# A nanobody against an Imperialibacter response regulator

A loop tyrosine, offering both an aromatic ring and a backbone for hydrogen bonding, marked the site on this target, a two-component response regulator from Imperialibacter. All structures and binding effects described here were computed, and no binder was made or tested.

Target sequence: MIQETEDQPYLLLADDSEEDADLTARVLRGGKLIEHVVHFYDGAQLLDYVFSSSFRAHPLLLLLDLDMPKTHGLEVLRKMKGDGDKKHIPVVVMSGCSDEGVIKQTYELGVNGFVRKHTQFEKFKEEILHVGEFWLKTNYYPGFWNSRQV

Starting nanobody, the first baseline: QVQLQESGGGLVQAGGSLRLSCTTSGRTSSILEMSWFRQAPGEEREFVGAINLLIGYTYYADSVKGRFTISRDNAKNTFYLQMNSLKTEDTAVYYCAASRDGMFRYSAEYYDYWGQGTQVTVSS

Predicted starting complex, target first:
Amino acid sequence: MIQETEDQPYLLLADDSEEDADLTARVLRGGKLIEHVVHFYDGAQLLDYVFSSSFRAHPLLLLLDLDMPKTHGLEVLRKMKGDGDKKHIPVVVMSGCSDEGVIKQTYELGVNGFVRKHTQFEKFKEEILHVGEFWLKTNYYPGFWNSRQV
Amino acid sequence: QVQLQESGGGLVQAGGSLRLSCTTSGRTSSILEMSWFRQAPGEEREFVGAINLLIGYTYYADSVKGRFTISRDNAKNTFYLQMNSLKTEDTAVYYCAASRDGMFRYSAEYYDYWGQGTQVTVSS
């Protein structure tokens, strides 16, 4: 079994598409941006983990699909950014929807970024690499400064 | 290169309890997720529950939530499924599975390693 679980940097991914989640993880790993991606199929499952006593406080980023069927991504964003202990976790929304009203609503809730989810593989890969390069390699976090591998 | 072996199956009365074990061997250091699946005759394999070994989070299918509990013993390289309040609908062959990618997967196709299965029969 795995021998090292504590203090390993990881990314949270909430997306109801197994195919999109698999591709995202492969792109990030192939770009050497992060090794560990923890995927949740719906927002309720993600929130159950994040607000549980077993939550590990080192996720570098949440990639959030807005269009999950059981718990809408906006509700996830609201709960994350409304909590004094969780609001520091960067949240980048990935959505096939580019409705200006939805985008505005995510920024009013405190999203850290909104990225269009492309159906074409090369554009999808390019967007994931851009998000990963900034948030996982360039961005600095409270408490993670000295543990960053640059 | 990873070997999985289930044990602990058997016959039990409805309302009873049973504990399944999955012993792992080989190159186990690459395993990031362990899960249980089950298959009733004529049915497809059904997800039961999993543990992400990186973050220690467990999750379960709705049909077993609150009745089944997953745990592990790293010293024994063993992964457990505690099944309580068993129903006749829980009758199936139970399989343990392992994945190297650490992503929570409901679909059997994403698991790299499988055990041979152990029969659980719940009588009324």

Residues are numbered sequentially along each chain, without an antibody numbering scheme.

## Round 1: Ile55Ser

Ile55Ser gave a much looser predicted binder than the baseline. In the binder's CDR2 loop, Ile55 had nestled against target Tyr10, Val38 and Tyr49. Small, polar serine probably could not fill this hydrophobic patch, and no reliable binding pose emerged.

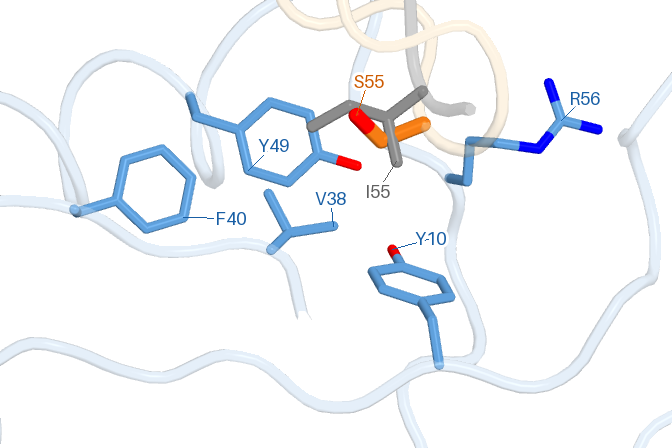
Ile55Ser, with the old side chain gray, the new one orange, and target residues including Tyr10, Val38 and Tyr49 blue. Here and below, any dashes link polar atoms that lie close in one sampled model; only those that persist from model to model count as bonds in the text.

## Round 2: Leu54Pro + Tyr106Phe

With Leu54Pro + Tyr106Phe, the predicted interaction suffered badly. Binder Leu54 had rested on target Gln8 and His36, while Tyr106 in CDR3 hydrogen-bonded to target Gln45. Proline restricts the backbone and phenylalanine lacks the hydroxyl, so either could have contributed, but the variant could not be placed with confidence.

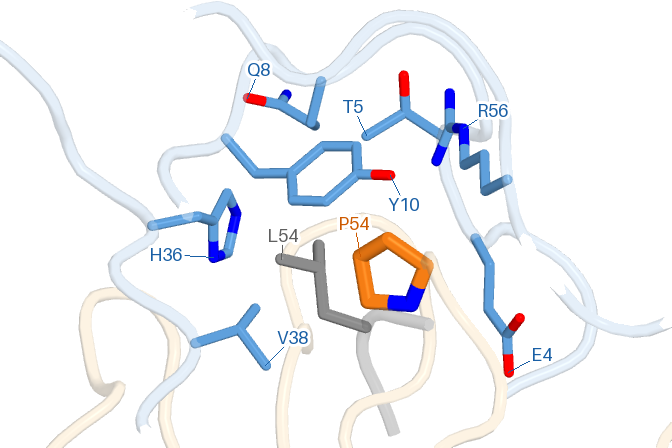
Leu54Pro near target Gln8 and His36.

## Round 3: Tyr59Phe + Tyr106Leu

Tyr59Phe + Tyr106Leu strengthened predicted binding and became the baseline. In CDR2, Phe59 packed against target Gln45, which tyrosine had only grazed. Leu106 gave up the Gln45 hydrogen bond but still lay against target Tyr41, and its backbone now bonded to Tyr41 as well as Glu18. Leucine may have let the loop settle better, although neither mutation was tried alone.

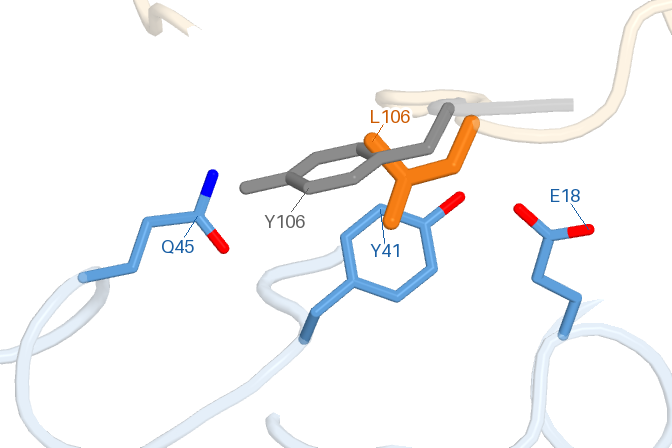
Tyr106Leu near target Glu18, Tyr41 and Gln45.

## Round 4: Phe59Thr + Leu106Phe

Phe59Thr + Leu106Phe produced a looser modelled binder than the baseline. Thr59 exchanged packing on target Gln45 for a hydrogen bond, and Phe106 lost the backbone bond to target Tyr41. Binder Tyr57 also lost its bond to target Asp48. These losses apparently outweighed new contacts elsewhere.

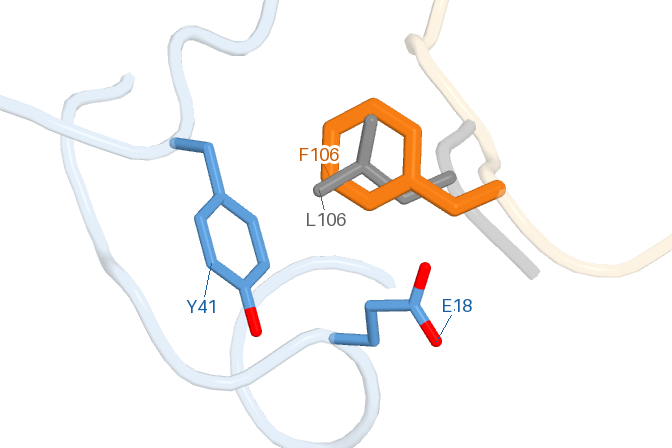
Leu106Phe beside target Glu18 and Tyr41.

## Round 5: Leu53Arg

With Leu53Arg, the computed interaction suffered. Leucine in CDR2 had leaned on Ile2 near the target's N-terminus, whereas arginine found no lasting partner. A charged side chain seemed poorly suited to this small hydrophobic contact.

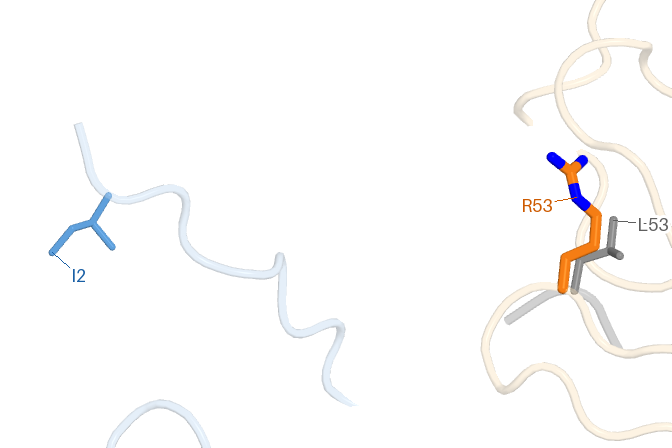
Leu53Arg beside target Ile2.

## Round 6: Phe59Tyr + Met103Tyr + Phe104Leu + Leu106Tyr

Phe59Tyr + Met103Tyr + Phe104Leu + Leu106Tyr greatly weakened predicted binding. In CDR3, Met103 had fitted against target Ala21, Ala25 and His39. Tyrosine reached target Arg29 and Val37 but left Ala21 and His39. Binder positions 104 and 106 both lost their backbone bonds to target Tyr41, suggesting a less well seated loop, and Tyr59 only brushed target Gln45.

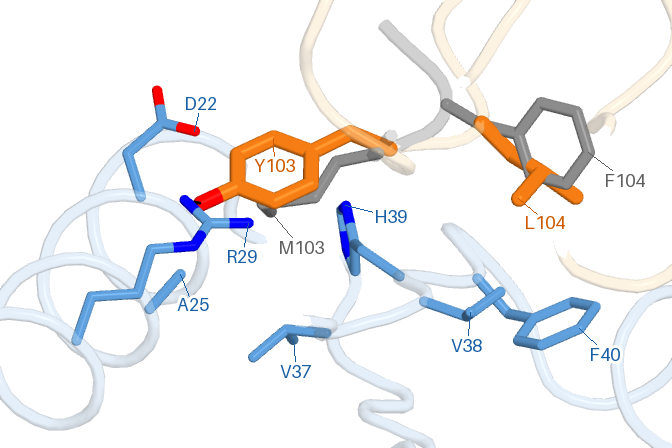
Met103Tyr + Phe104Leu near target Ala25, Arg29, His39 and Phe40.

## Round 7: Ile55Tyr + Phe59Thr + Asp101Glu + Leu106Asp

Ile55Tyr + Phe59Thr + Asp101Glu + Leu106Asp yielded a far looser predicted binder. There was no dependable pose to explain why. Tyrosine might have crowded the patch that Ile55 occupied, and Asp106 might have been repelled by target Glu18.

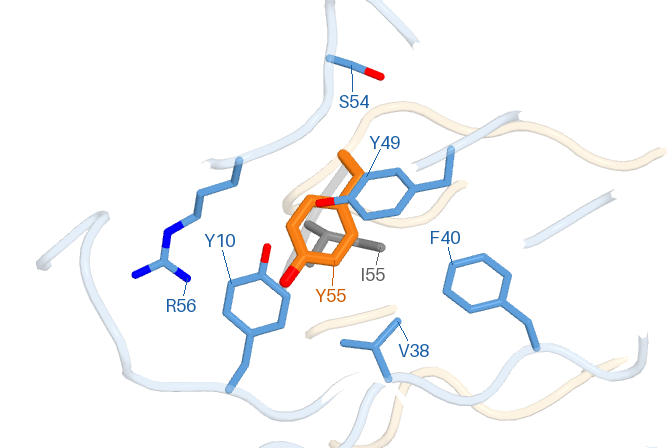
Ile55Tyr near target Tyr10, Val38 and Tyr49.

## Round 8: Asn52Ser

With Asn52Ser, the predicted interaction benefited, and the mutation was carried forward. Asparagine in CDR2 had scarcely reached target Val38, and serine made no stable contact. Elsewhere, binder Asp101 was no longer close to like-charged target Asp22, but binder Arg105 approached target Arg29. The contacts did not clearly explain the gain.

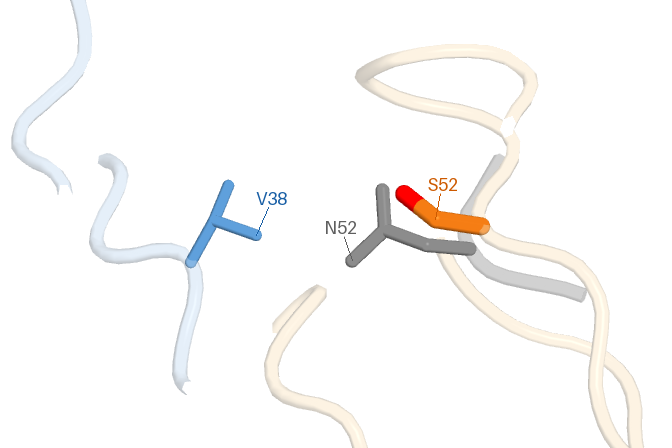
Asn52Ser near target Val38.

## Round 9: Leu32Phe + Ser52Asn + Met103Phe + Leu106Pro

Leu32Phe + Ser52Asn + Met103Phe + Leu106Pro sharply weakened modelled binding. Both phenylalanines found packing, Phe32 in CDR1 on target His36 and Phe103 around target Ala25 and His39. However, Pro106, which has no backbone NH, lost the bonds to target Glu18 and Tyr41. That loss and the reversal of Asn52Ser were plausible causes.

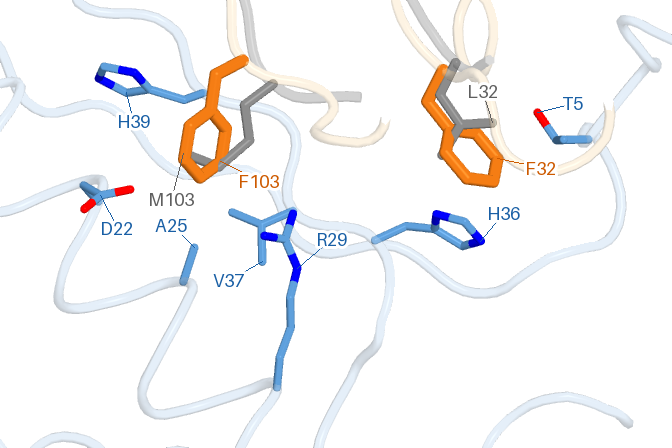
Met103Phe + Leu32Phe near target Ala25, His36 and His39.

## Round 10: Leu53Phe + Tyr110Asp

Leu53Phe + Tyr110Asp made a looser predicted binder than the baseline. Phe53 only skimmed target Ile2. In CDR3, Tyr110 had lain across target Glu18 and Asp22, where aspartate now added a third negative charge. Repulsion might explain why binder Leu106 and Ser107 also lost their backbone bonds to Glu18.

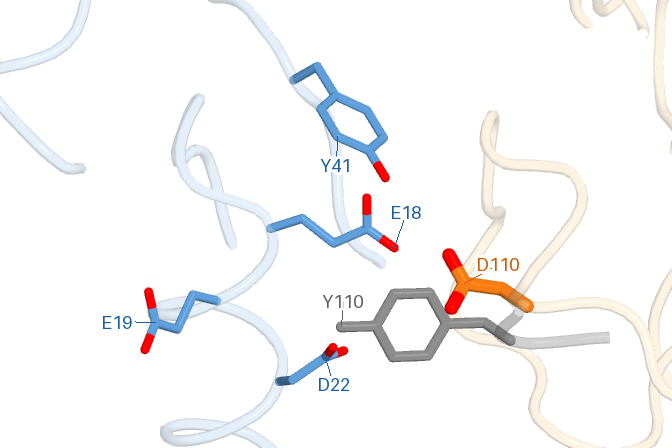
Tyr110Asp near target Glu18, Glu19 and Asp22.

## Round 11: Leu54Gln + Leu106Val

With Leu54Gln + Leu106Val, the modelled interaction suffered severely, and no credible pose was found. Leu54 had contacted target His36 and Arg56, and Leu106 target Glu18 and Tyr41. Polar glutamine and shorter, beta-branched valine may each have been a poor substitute for leucine.

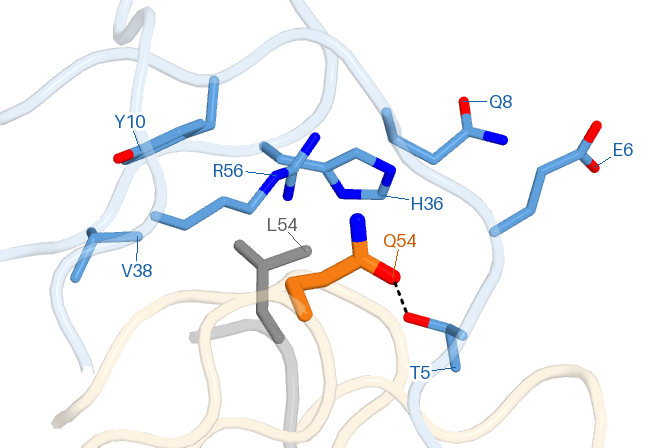
Leu54Gln near target His36 and Arg56.

## Round 12: Phe59Tyr + Ser107Thr + Ala108Pro + Glu109Arg

Phe59Tyr + Ser107Thr + Ala108Pro + Glu109Arg strengthened predicted binding, and all four entered the baseline. The restored Tyr59 packed against target Tyr41 as well as Gln45, while Thr107 kept both of serine's hydrogen bonds to target Glu18. Pro108 and Arg109 made no persistent contact, but might have stiffened CDR3 and made its charge better suited to the acidic target helix. No single mutation could be credited.

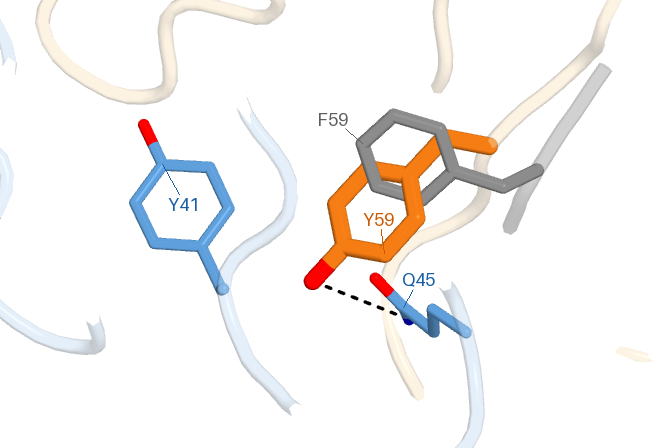
Phe59Tyr beside target Tyr41 and Gln45.

## Round 13: Thr28Ile + Ile31Met + Arg105His + Tyr110Asn

Thr28Ile + Ile31Met + Arg105His + Tyr110Asn gave a much looser computed binder. Shorter, largely neutral His105 lost the salt bridge to target Asp22, and Asn110 replaced aromatic packing with a hydrogen bond to target Glu18. CDR1 seemed to offer little compensation: Ile28 met target Met1, while Met31 had no regular partner.

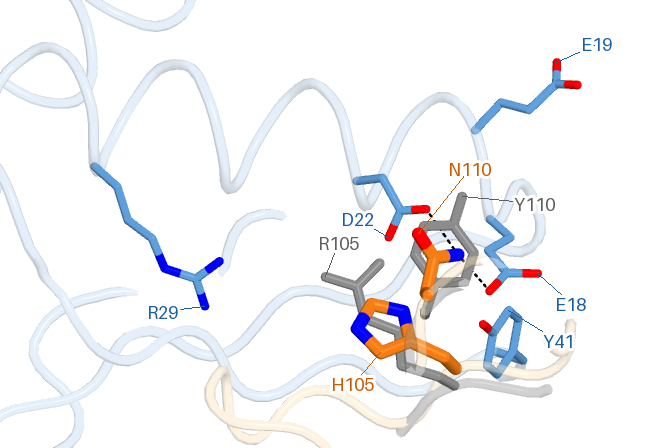
Arg105His + Tyr110Asn near target Glu18 and Asp22.

## Round 14: Glu33Leu

With Glu33Leu, the predicted interaction was essentially unaffected, and the baseline stayed. Neither side chain at this CDR1 position engaged the target steadily. Elsewhere, binder Asp101 traded its backbone bond to target Arg29 for a salt bridge, and binder Leu53 slipped off target Ile2.

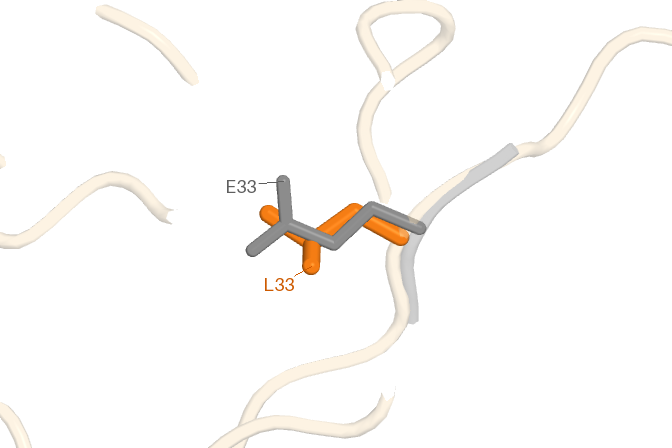
Glu33Leu, with no target residue near enough to draw.

## Round 15: Ser29Leu + Leu54Pro + Tyr57Met + Arg105Gly

Ser29Leu + Leu54Pro + Tyr57Met + Arg105Gly greatly weakened expected binding. Met57 lacked tyrosine's hydrogen bond to target Asp48, Gly105 lost the bridge to target Asp22, and Pro54 bonded to target Gln8 instead of Arg56. The binder shifted, taking Ile55 off target Val38 and Tyr49. New contacts apparently could not offset disruption in both CDR2 and CDR3.

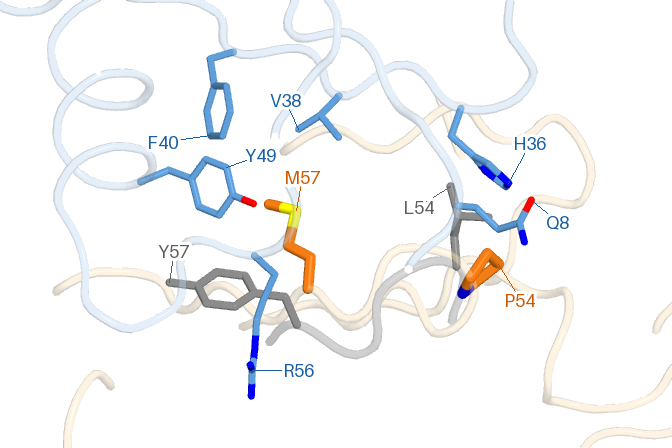
Leu54Pro + Tyr57Met near target Gln8, His36 and Tyr49, with the old binder overlaid on the new pose.

## Round 16: Leu54Asp + Leu106Asn

With Leu54Asp + Leu106Asn, the predicted interaction suffered heavily. Polar groups replaced the leucines that had covered target Thr5, His36 and Tyr41. Burying them would probably have been costly, but there was no trustworthy pose to check.

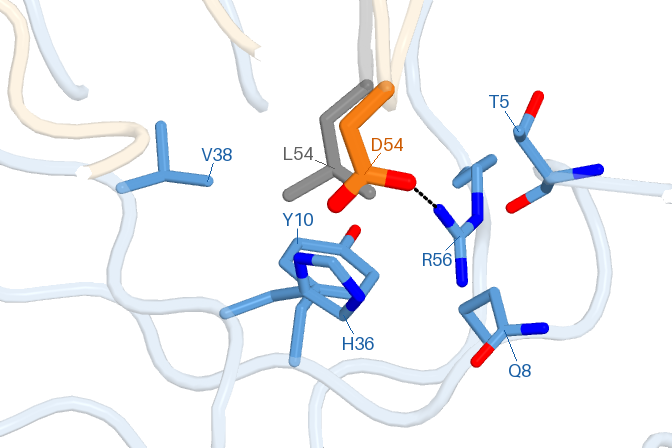
Leu54Asp near target Thr5, His36 and Arg56.

## The resulting design

The best design came from round 12 and was predicted to bind far better than the start, with moderate confidence in its modelled interface. It carried Asn52Ser + Tyr106Leu + Ser107Thr + Ala108Pro + Glu109Arg.

Final sequence: QVQLQESGGGLVQAGGSLRLSCTTSGRTSSILEMSWFRQAPGEEREFVGAISLLIGYTYYADSVKGRFTISRDNAKNTFYLQMNSLKTEDTAVYYCAASRDGMFRLTPRYYDYWGQGTQVTVSS

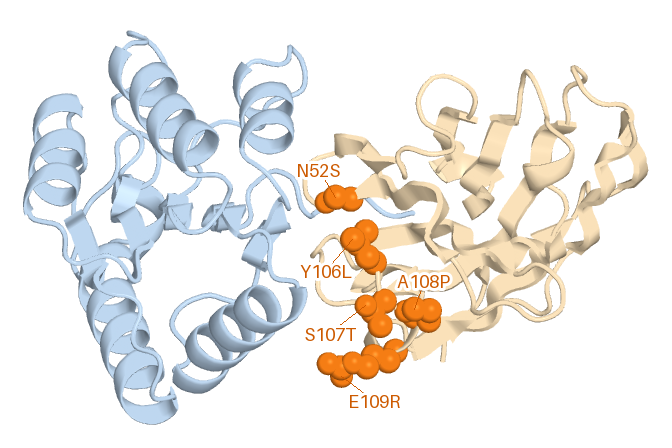
The final complex, with the target pale blue, the binder pale orange and the side chains changed from the start as orange spheres.

## What the target wanted from a binder

In CDR2, the predictions favored hydrophobic side chains. Single mutations supported Ile55 against target Tyr10, Val38 and Tyr49, and Leu53 against target Ile2. Combined mutations pointed less directly to Leu54, to Tyr57 bonding with target Asp48, and to an aromatic ring at 59. Serine was preferred to asparagine at 52, for unclear reasons.

In CDR3, where all the evidence came from combinations, they favored Met103 between the target's helix and strand, and backbone bonds from Phe104 and Leu106 to target Tyr41. The acidic target pair Glu18 and Asp22 was best met by Arg105, a hydroxyl at 107 and the ring of Tyr110.

The predictions argued against polar replacements for the packed leucines and isoleucine, proline at binder positions 54 or 106, removal of the Arg105 salt bridge, and added negative charge facing the acidic helix.